# Fitting a minibinder to a DUF3558 domain

A protein surface that mixes hydrophobic side chains with hydroxyls, amides and charges poses a double problem. A binder must cover the nonpolar patches, and it must also offer partners to the polar groups from which it strips water. Here that surface belongs to a DUF3558 domain-containing protein from Desulfobacteraceae, and the binder is a 63-residue minibinder.

Target sequence: MSLYFSAMVSHFKFRFSLVIMLMAILAGCGNEQPKGAGLPDPVEACELLSKSVVESMIGGTVDEPHRTHNVDEDQKHWMSMCNYYSQEKGISIGITVIPHGRKVNGAEAFALYEAELKENLEGYQMEPVTGVGEYAGWEEGSKQLTIFQGPYMLILTAGSPEIAGNDALDLSKQLAGKVLPNLD

Starting binder: MKYEVVSTMVFLGDDAILLIPSPDGVGAEVDVDTDDVDENGYLEVKVKDEKTNRTYLYILKKI

A model of the two together, with the target as the first chain:
């Protein structure tokens, strides 16, 4: 982890132009959409998980969030992210929302997603999490809770060098409880 | 200039729907040779790893 991160960071000395984020384009080619489910309208992740909810959940203050919102011109895919950082608590809280383009039932969609992760990331493994959305998995190494709910895929993180894995999972589940009711 | 890592993500697959946040780096201090931050002190950095052909996204907070 640290060696991999350090190598990546040394490449960030910006004497060069930023590399533009390249999203793989699935628009218009070969994907079967679920019956009765077009892509949902984009959501604003920071409105879905507000500053005040995050502050209440961690018992401390956060800075103004970093917001990323990408929608293709054709509106065939989108991504919304919201990241909070608490200098007081030393905690980062993040949420990412993406339409997953459901082609199969939610359990199969989750399994295909996990298989793709395992194929590309050595040692990646999710543990099933019950009672959170339609399907959820916890990846201990990244402290990432991935949730499938309706047409959405959500990724929640709660991170700090000082937070234990069980506490990070518990906090992420509590955040999911605040977010998921607002998706419908 | 000094930054704290808030979020680290990697995009896999064609549609970039696969994000892998890395909480292990949260609060880590890094040195980046730019001050082009937004009004809240954040810097968004995308890096393509030529060996893996993967794109990484870093969200940094200036300290």
């Amino acid at each position: 982890m640290s060696l991999y991160f350090s190598a990546m960071v040394s490449h960030f000395k910006f004497r060069f132009s930023l590399v533009i984020m390249l999203m793989a384009i699935l628009a218009g080619c070969g994907n079967e959409q679920p019956k009765g489910a077009g892509l949902p309208d984009p959501v604003e992740a920071c409105e879905l998980l507000s500053k005040s909810v995050v502050e209440s959940m961690i018992g401390g203050t956060v800075d103004e969030p970093h917001r990323t919102h990408n929608v293709d011109e054709d509106q065939k895919h989108w991504m919304s992210m919201c990241n909070y950082y608490s200098q007081e608590k030393g905690i980062s809280i993040g949420i990412t929302v993406i339409p997953h383009g459901r082609k199969v039932n939610g359990a199969e969609a989750f399994a295909l997603y996990e298989a793709e992760l395992k194929e590309n990331l050595e040692g990646y493994q999710m543990e099933p999490v019950t009672g959170v959305g339609e399907y959820a998995g916890w990846e201990e190494g990244s402290k990432q809770l991935t949730i499938f709910q309706g047409p959405y895929m959500l990724i929640l993180t709660a991170g700090s060098p000082e937070i234990a894995g069980n506490d990070a999972l518990d906090l992420s589940k509590q955040l999911a409880g605040k977010v998921l009711p607002n998706l419908d | 200039m000094k930054y704290e890592v808030v979020s680290t993500m990697v995009f896999l697959g064609d549609d970039a729907i696969l994000l892998i946040p890395s909480p292990d780096g949260v609060g880590a201090e890094v040195d980046v040779d730019t001050d082009d931050v937004d009004e809240n002190g954040y810097l968004e950095v995308k890096v393509k790893d030529e060996k893996t052909n993967r794109t990484y996204l870093y969200i940094l907070k200036k300290i």

Every structure and every verdict on binding comes from prediction, not measurement.

At the start, the binder's strand 1 lies against target Tyr85 and Met81, while strand 2 reaches target Ile155 and Thr157. The loop between them meets the target's helical residues Tyr113 and Leu117, and strands 4 and 5 gather around target His66. Each mutant is compared with the parent sequence, meaning the best design so far, and all changes are made in the binder.

## The loops and their neighbouring strands

The first mutant has tyrosine in place of Leu18, lysine in place of Asn40 and methionine in place of Thr55. In this model, the changes appear to leave the binder worse at binding the target. In the parent sequence, Leu18 rests against target Tyr113 and Leu117, Asn40 meets target Glu64, and Thr55 has no lasting partner. Tyrosine may be too bulky for the leucine's place, but the mutant cannot be positioned reliably, so the cause stays open.

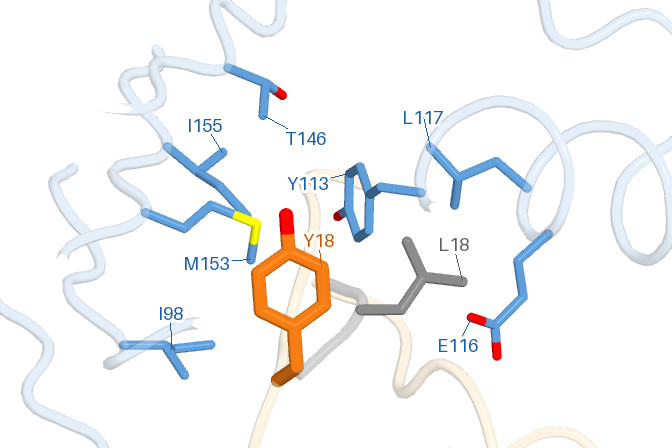
Tyrosine in place of Leu18, laid onto the parent's pose near target Tyr113 and Leu117, with the old side chain gray, the new one orange and target residues blue. The close-ups each come from a single predicted structure, whose polar contacts are dashed; the discussion ignores those that don't recur across predictions.

With serine in place of Asp15, valine in place of Ile17 and arginine in place of Asn40, the predicted affinity is lower. Beforehand, Asp15 has no stable contact and Ile17 only grazes target Ile98; afterwards, no dependable arrangement emerges. Both mutants so far put a positive charge at position 40, near target Glu64, but neither tests it alone.

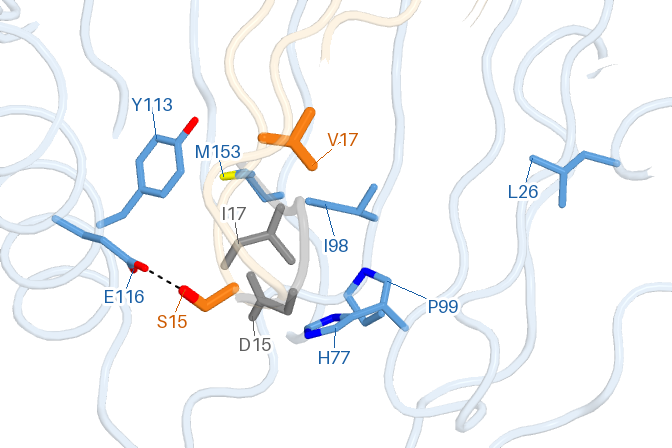
Valine in place of Ile17 and serine in place of Asp15, with target Ile98, Tyr113 and Glu116.

Asparagine in place of Asp14 receives a computed binding call of improved relative to the parent sequence. The aspartate has no regular partner, whereas the neutral amide brushes target Glu116. As the binder shifts, its Glu4 gains a hydrogen bond to target Gln87 and its Pro21 leaves target Ile155. Removing a negative charge near a glutamate may help in this arrangement, though so light a contact explains little. The change is carried forward.

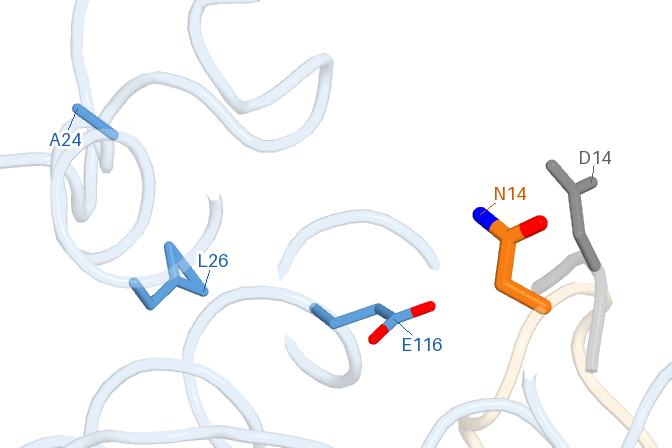
Asparagine in place of Asp14, with target Ala24, Leu26 and Glu116.

For the mutant with glutamine in place of Phe11, alanine in place of Ile17 and tyrosine in place of Arg54, the modelled interface binds worse. Position 11 has no persistent contact in either form. Ile17's backbone hydrogen bond to target Tyr113 gives way to a faint touch on target Ile98, and Tyr54 loses the arginine's bond to the backbone of target Asn120. The bonds from binder Glu4 to target Gln87 and from binder Leu19 to target Gln144 also go. These losses plausibly add up, but no single change can be blamed.

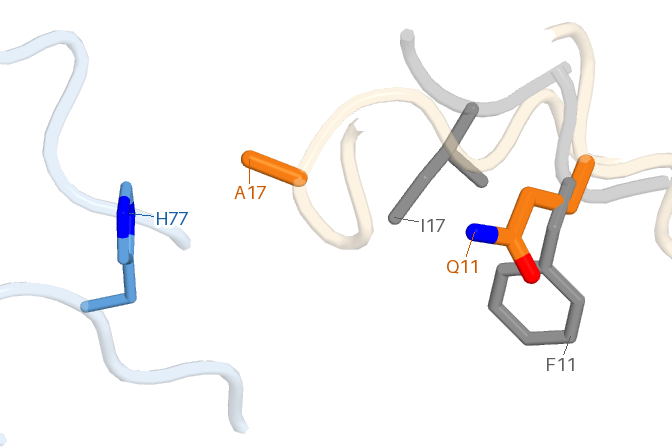
Alanine in place of Ile17 and glutamine in place of Phe11, with target His77 and the old binder laid onto the new pose.

According to the calculation, methionine in place of Val26 appears to compromise binding. Valine sits against target Ser92, while methionine only skims target Ser92 and Pro161. The binder moves and again loses its hydrogen bonds to target Gln87 and Gln144, although its Lys61 gains packing against target Asp63. A long, flexible side chain probably seats this loop less well than a compact, branched one.

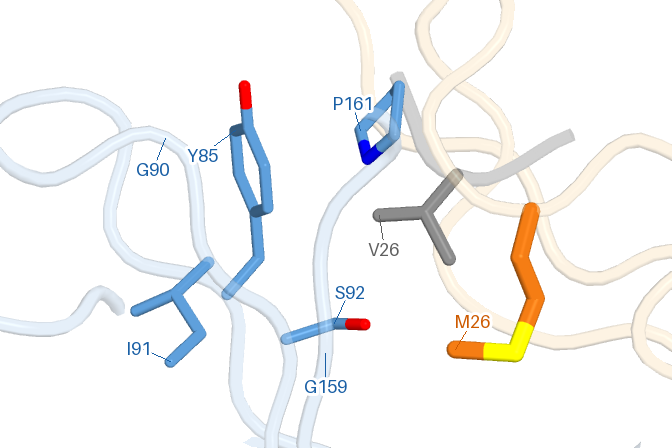
Methionine in place of Val26, with target Tyr85, Ser92 and Pro161.

Serine in place of Asp15, now alone, appears in the model to leave the binder worse at binding. The aspartate holds no target residue steadily, and the serine merely grazes target Met21 and Met23. The shifted binder picks up contacts near the target's N terminus but gives up those with target Gln87, Leu121 and Thr157. The cost seems to be indirect, perhaps arising from the shape of the loop.

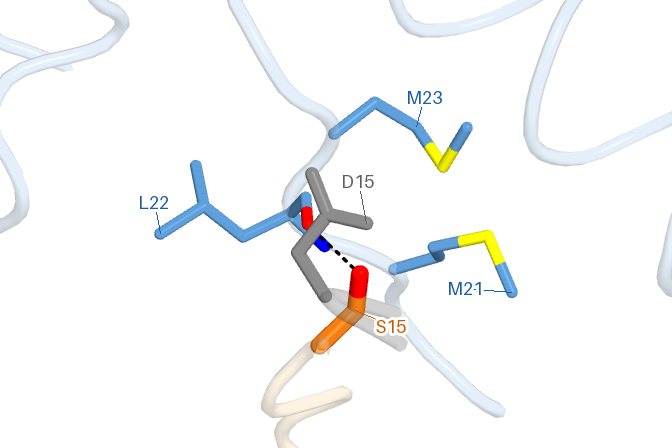
Serine in place of Asp15, with target Met21, Leu22 and Met23 and the old binder laid onto the new pose.

With leucine in place of Asp15, tyrosine in place of Arg54 and valine in place of Ile59, the expected affinity is lower. Leu15 gains a light touch on target Glu116. Tyr54 keeps the bond to the backbone of target Asn120 and adds packing against target Phe16, and Val59 still meets target His66. Binder Leu12 slips off target Leu121 while contacts form with target Leu3. This mixed picture does not clearly explain the result.

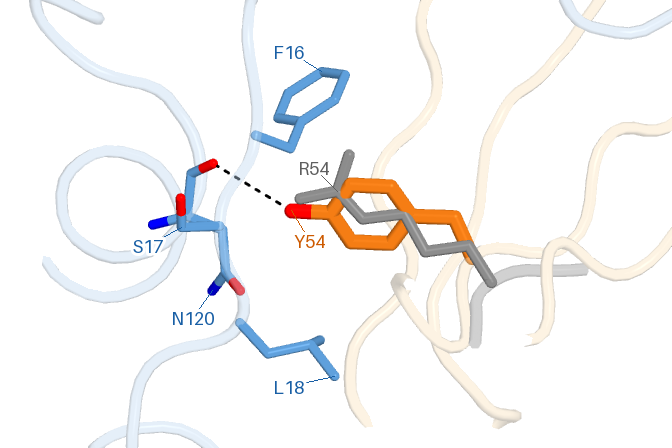
Tyrosine in place of Arg54, with target Phe16 and Asn120 and the old binder laid onto the new pose.

## Side chains along the strands

For the mutant with phenylalanine in place of Tyr42, the interface is predicted to bind far worse. The tyrosine lies against target Pro65 and His66 and hydrogen-bonds to the backbone of target Glu64, whereas the mutant has no trustworthy placement. Phenylalanine keeps the ring and lacks only the hydroxyl, which suggests that this polar group anchors strand 4.

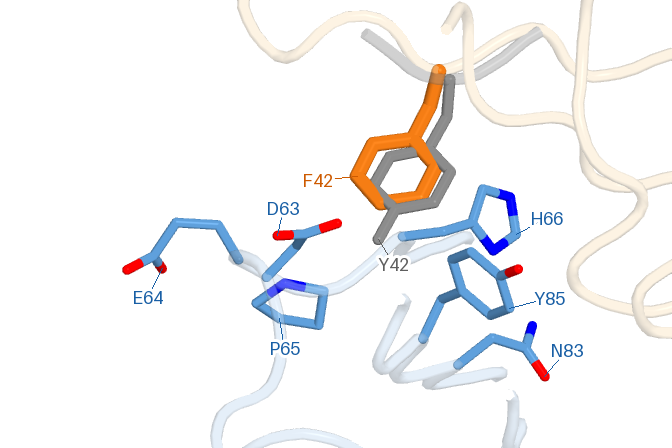
Phenylalanine in place of Tyr42, laid onto the parent's pose beside target Glu64, Pro65 and His66.

Tyrosine in place of Pro21 receives a computed call of greatly improved binding. Proline contacts only target Thr157. Tyrosine covers target Ile155 and Thr157, hydrogen-bonds to target Thr96 and makes a backbone hydrogen bond to target Gln144. Binder residues 18 to 20 also gain contacts with target Tyr113, Glu116 and Leu117.

The likely reason is twofold. A ring tipped with a hydroxyl suits this partly polar patch, and replacing proline frees a backbone NH for hydrogen bonding. This mutant becomes the parent sequence.

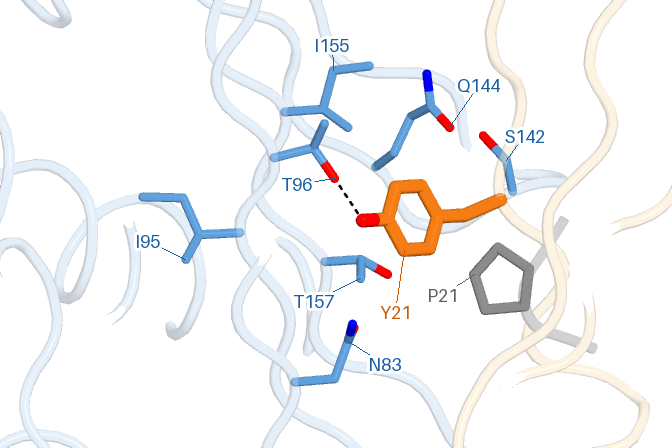
Tyrosine in place of Pro21, with target Thr96, Gln144, Ile155 and Thr157 and the old binder laid onto the new pose.

Alanine in place of Leu12, proline in place of Arg54 and aspartate in place of Tyr58 appear, in this model, to leave the binder much worse at binding. In the parent sequence, Leu12 leans on target Asn120, Arg54 lightly touches target Asn120 and Leu121, and Tyr58 meets target Phe5. The mutant cannot be placed with confidence. Lost hydrophobic surface and a proline within a strand are both plausible causes.

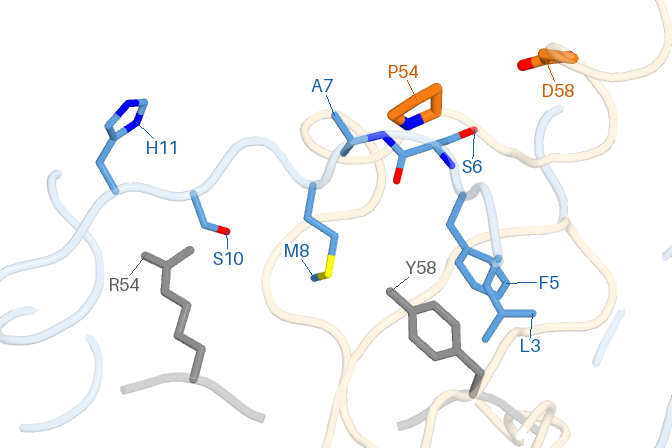
Proline in place of Arg54 and aspartate in place of Tyr58, laid onto the parent's pose near target Leu3, Phe5 and Met8.

With arginine in place of Glu4, the predicted affinity is higher. Both side chains lie against target Tyr85, but arginine trades the glutamate's hydrogen bond with that tyrosine for one with target Gln87. Binder Val26 also gains contact with target Ser160. Arginine's longer reach may let this edge settle more closely, and the change is kept.

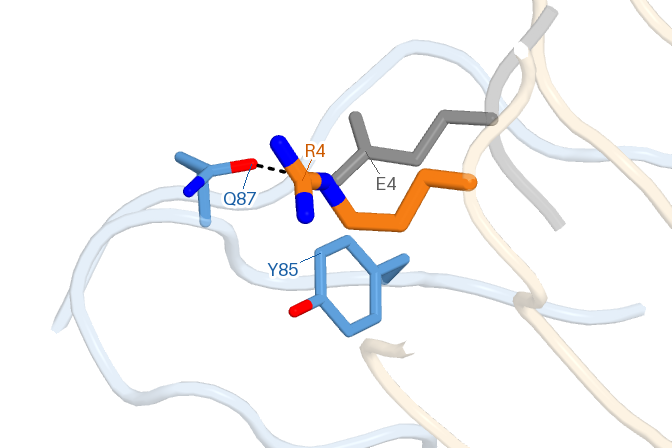
Arginine in place of Glu4, with target Tyr85 and Gln87.

## The loop after strand 2, and strand 5

The next mutant has aspartate in place of Asn14, histidine in place of Pro23 and leucine in place of Gly25, and its computed binding is improved relative to the parent sequence. Positions 14 and 25 have no lasting contacts before or after. Pro23 rests on target Ser142, Lys143 and Gly159. Histidine instead hydrogen-bonds to target Thr157 and the backbone of target Ser142, while lying against target Thr157, Gly159 and Ser160.

A ring with polar nitrogens is a plausible source of the gain, but it is not tested alone. All three changes are carried forward, which returns position 14 to its original residue.

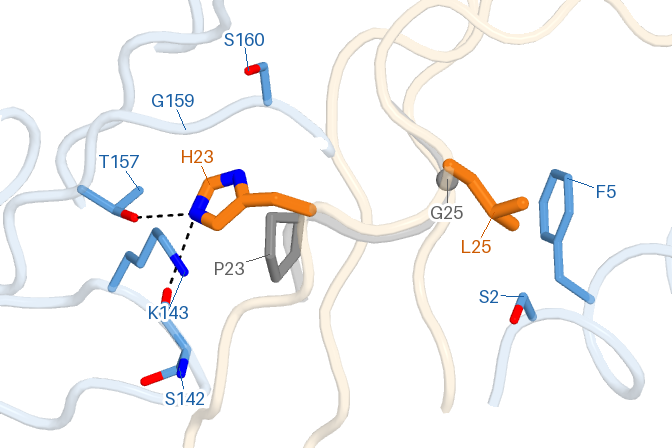
Histidine in place of Pro23 and leucine in place of Gly25, with target Ser142, Thr157, Gly159 and Ser160.

For the mutant with isoleucine in place of Val26, the modelled interface binds about the same. Isoleucine keeps the contacts with target Tyr85 and Ser92 but loses target Ser160. Elsewhere, binder Ser7 gains a hydrogen bond to target Asn83, and binder His23 reaches target Lys143. Taken with the methionine result, this suggests that the site prefers branching close to the backbone. Valine stays.

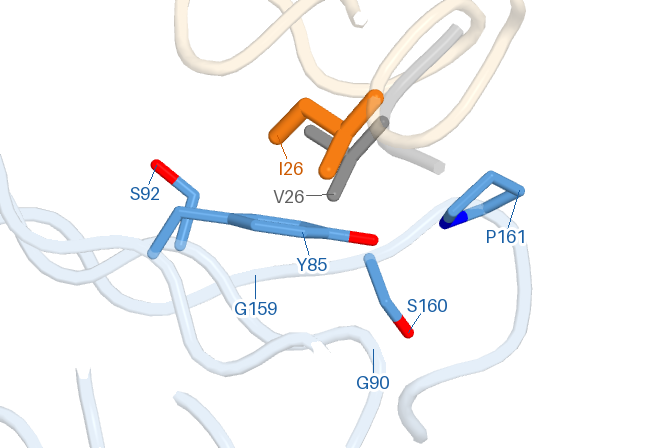
Isoleucine in place of Val26, with target Tyr85, Ser92 and Ser160.

By the prediction, glutamate in place of Lys61 appears to be roughly neutral. Lysine forms a salt bridge with target Asp63, and glutamate puts a like charge against that same residue. The contacts would suggest a penalty and do not explain the result, though water may screen the charges. The parent sequence keeps lysine.

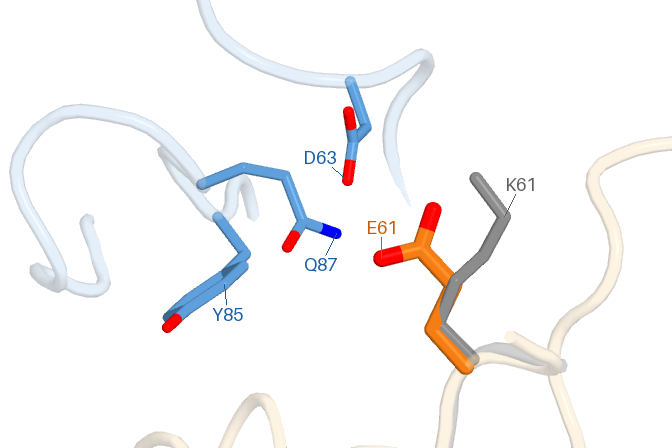
Glutamate in place of Lys61, with target Asp63, Tyr85 and Gln87.

In this model, leucine in place of Tyr56 appears to leave the binder little better or worse at binding. Neither side chain engages the target consistently, which probably accounts for the tolerance even though the binder shifts. The change is not kept.

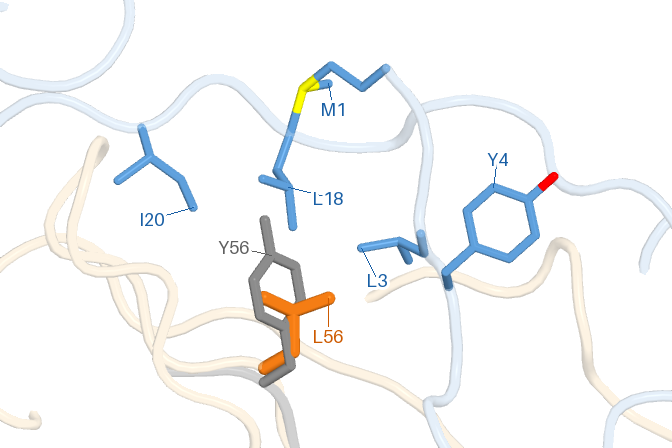
Leucine in place of Tyr56, with target Leu3, Tyr4 and Leu18.

## The whole interface

The best design has arginine in place of Glu4, tyrosine in place of Pro21, histidine in place of Pro23 and leucine in place of Gly25. Its interface is modelled with confidence, and it is predicted to bind far better than the starting binder.

Final binder: MKYRVVSTMVFLGDDAILLIYSHDLVGAEVDVDTDDVDENGYLEVKVKDEKTNRTYLYILKKI

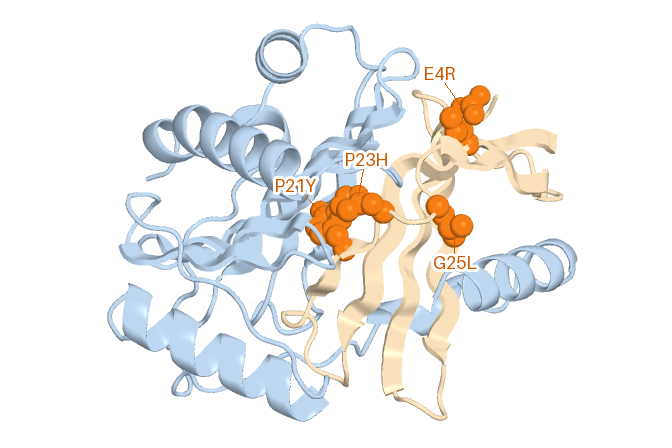
The final complex, with the target pale blue, the binder pale orange and the side chains that differ from the start as orange spheres.

The predictions most clearly favor two binder tyrosines that combine packing with hydrogen bonding: Tyr21 at target Thr96, Ile155 and Thr157, and Tyr42 beside target Glu64 to His66. They also favor arginine at position 4 against target Tyr85, and valine or isoleucine at position 26 against target Ser92. Histidine at position 23 fits its polar surroundings, although its support comes from a combined change. Hydrophobic binder residues 17 to 20 cover the region around target Tyr113 and Leu117 and supply backbone hydrogen bonds, while positions 56 and 61 tolerate the changes tried.

The predictions argue against removing the hydroxyl of binder Tyr42, and against proline at position 21, methionine at 26 or serine at 15. With less certainty, because other changes accompany them, they also discourage a positive charge at position 40 and a proline in strand 5.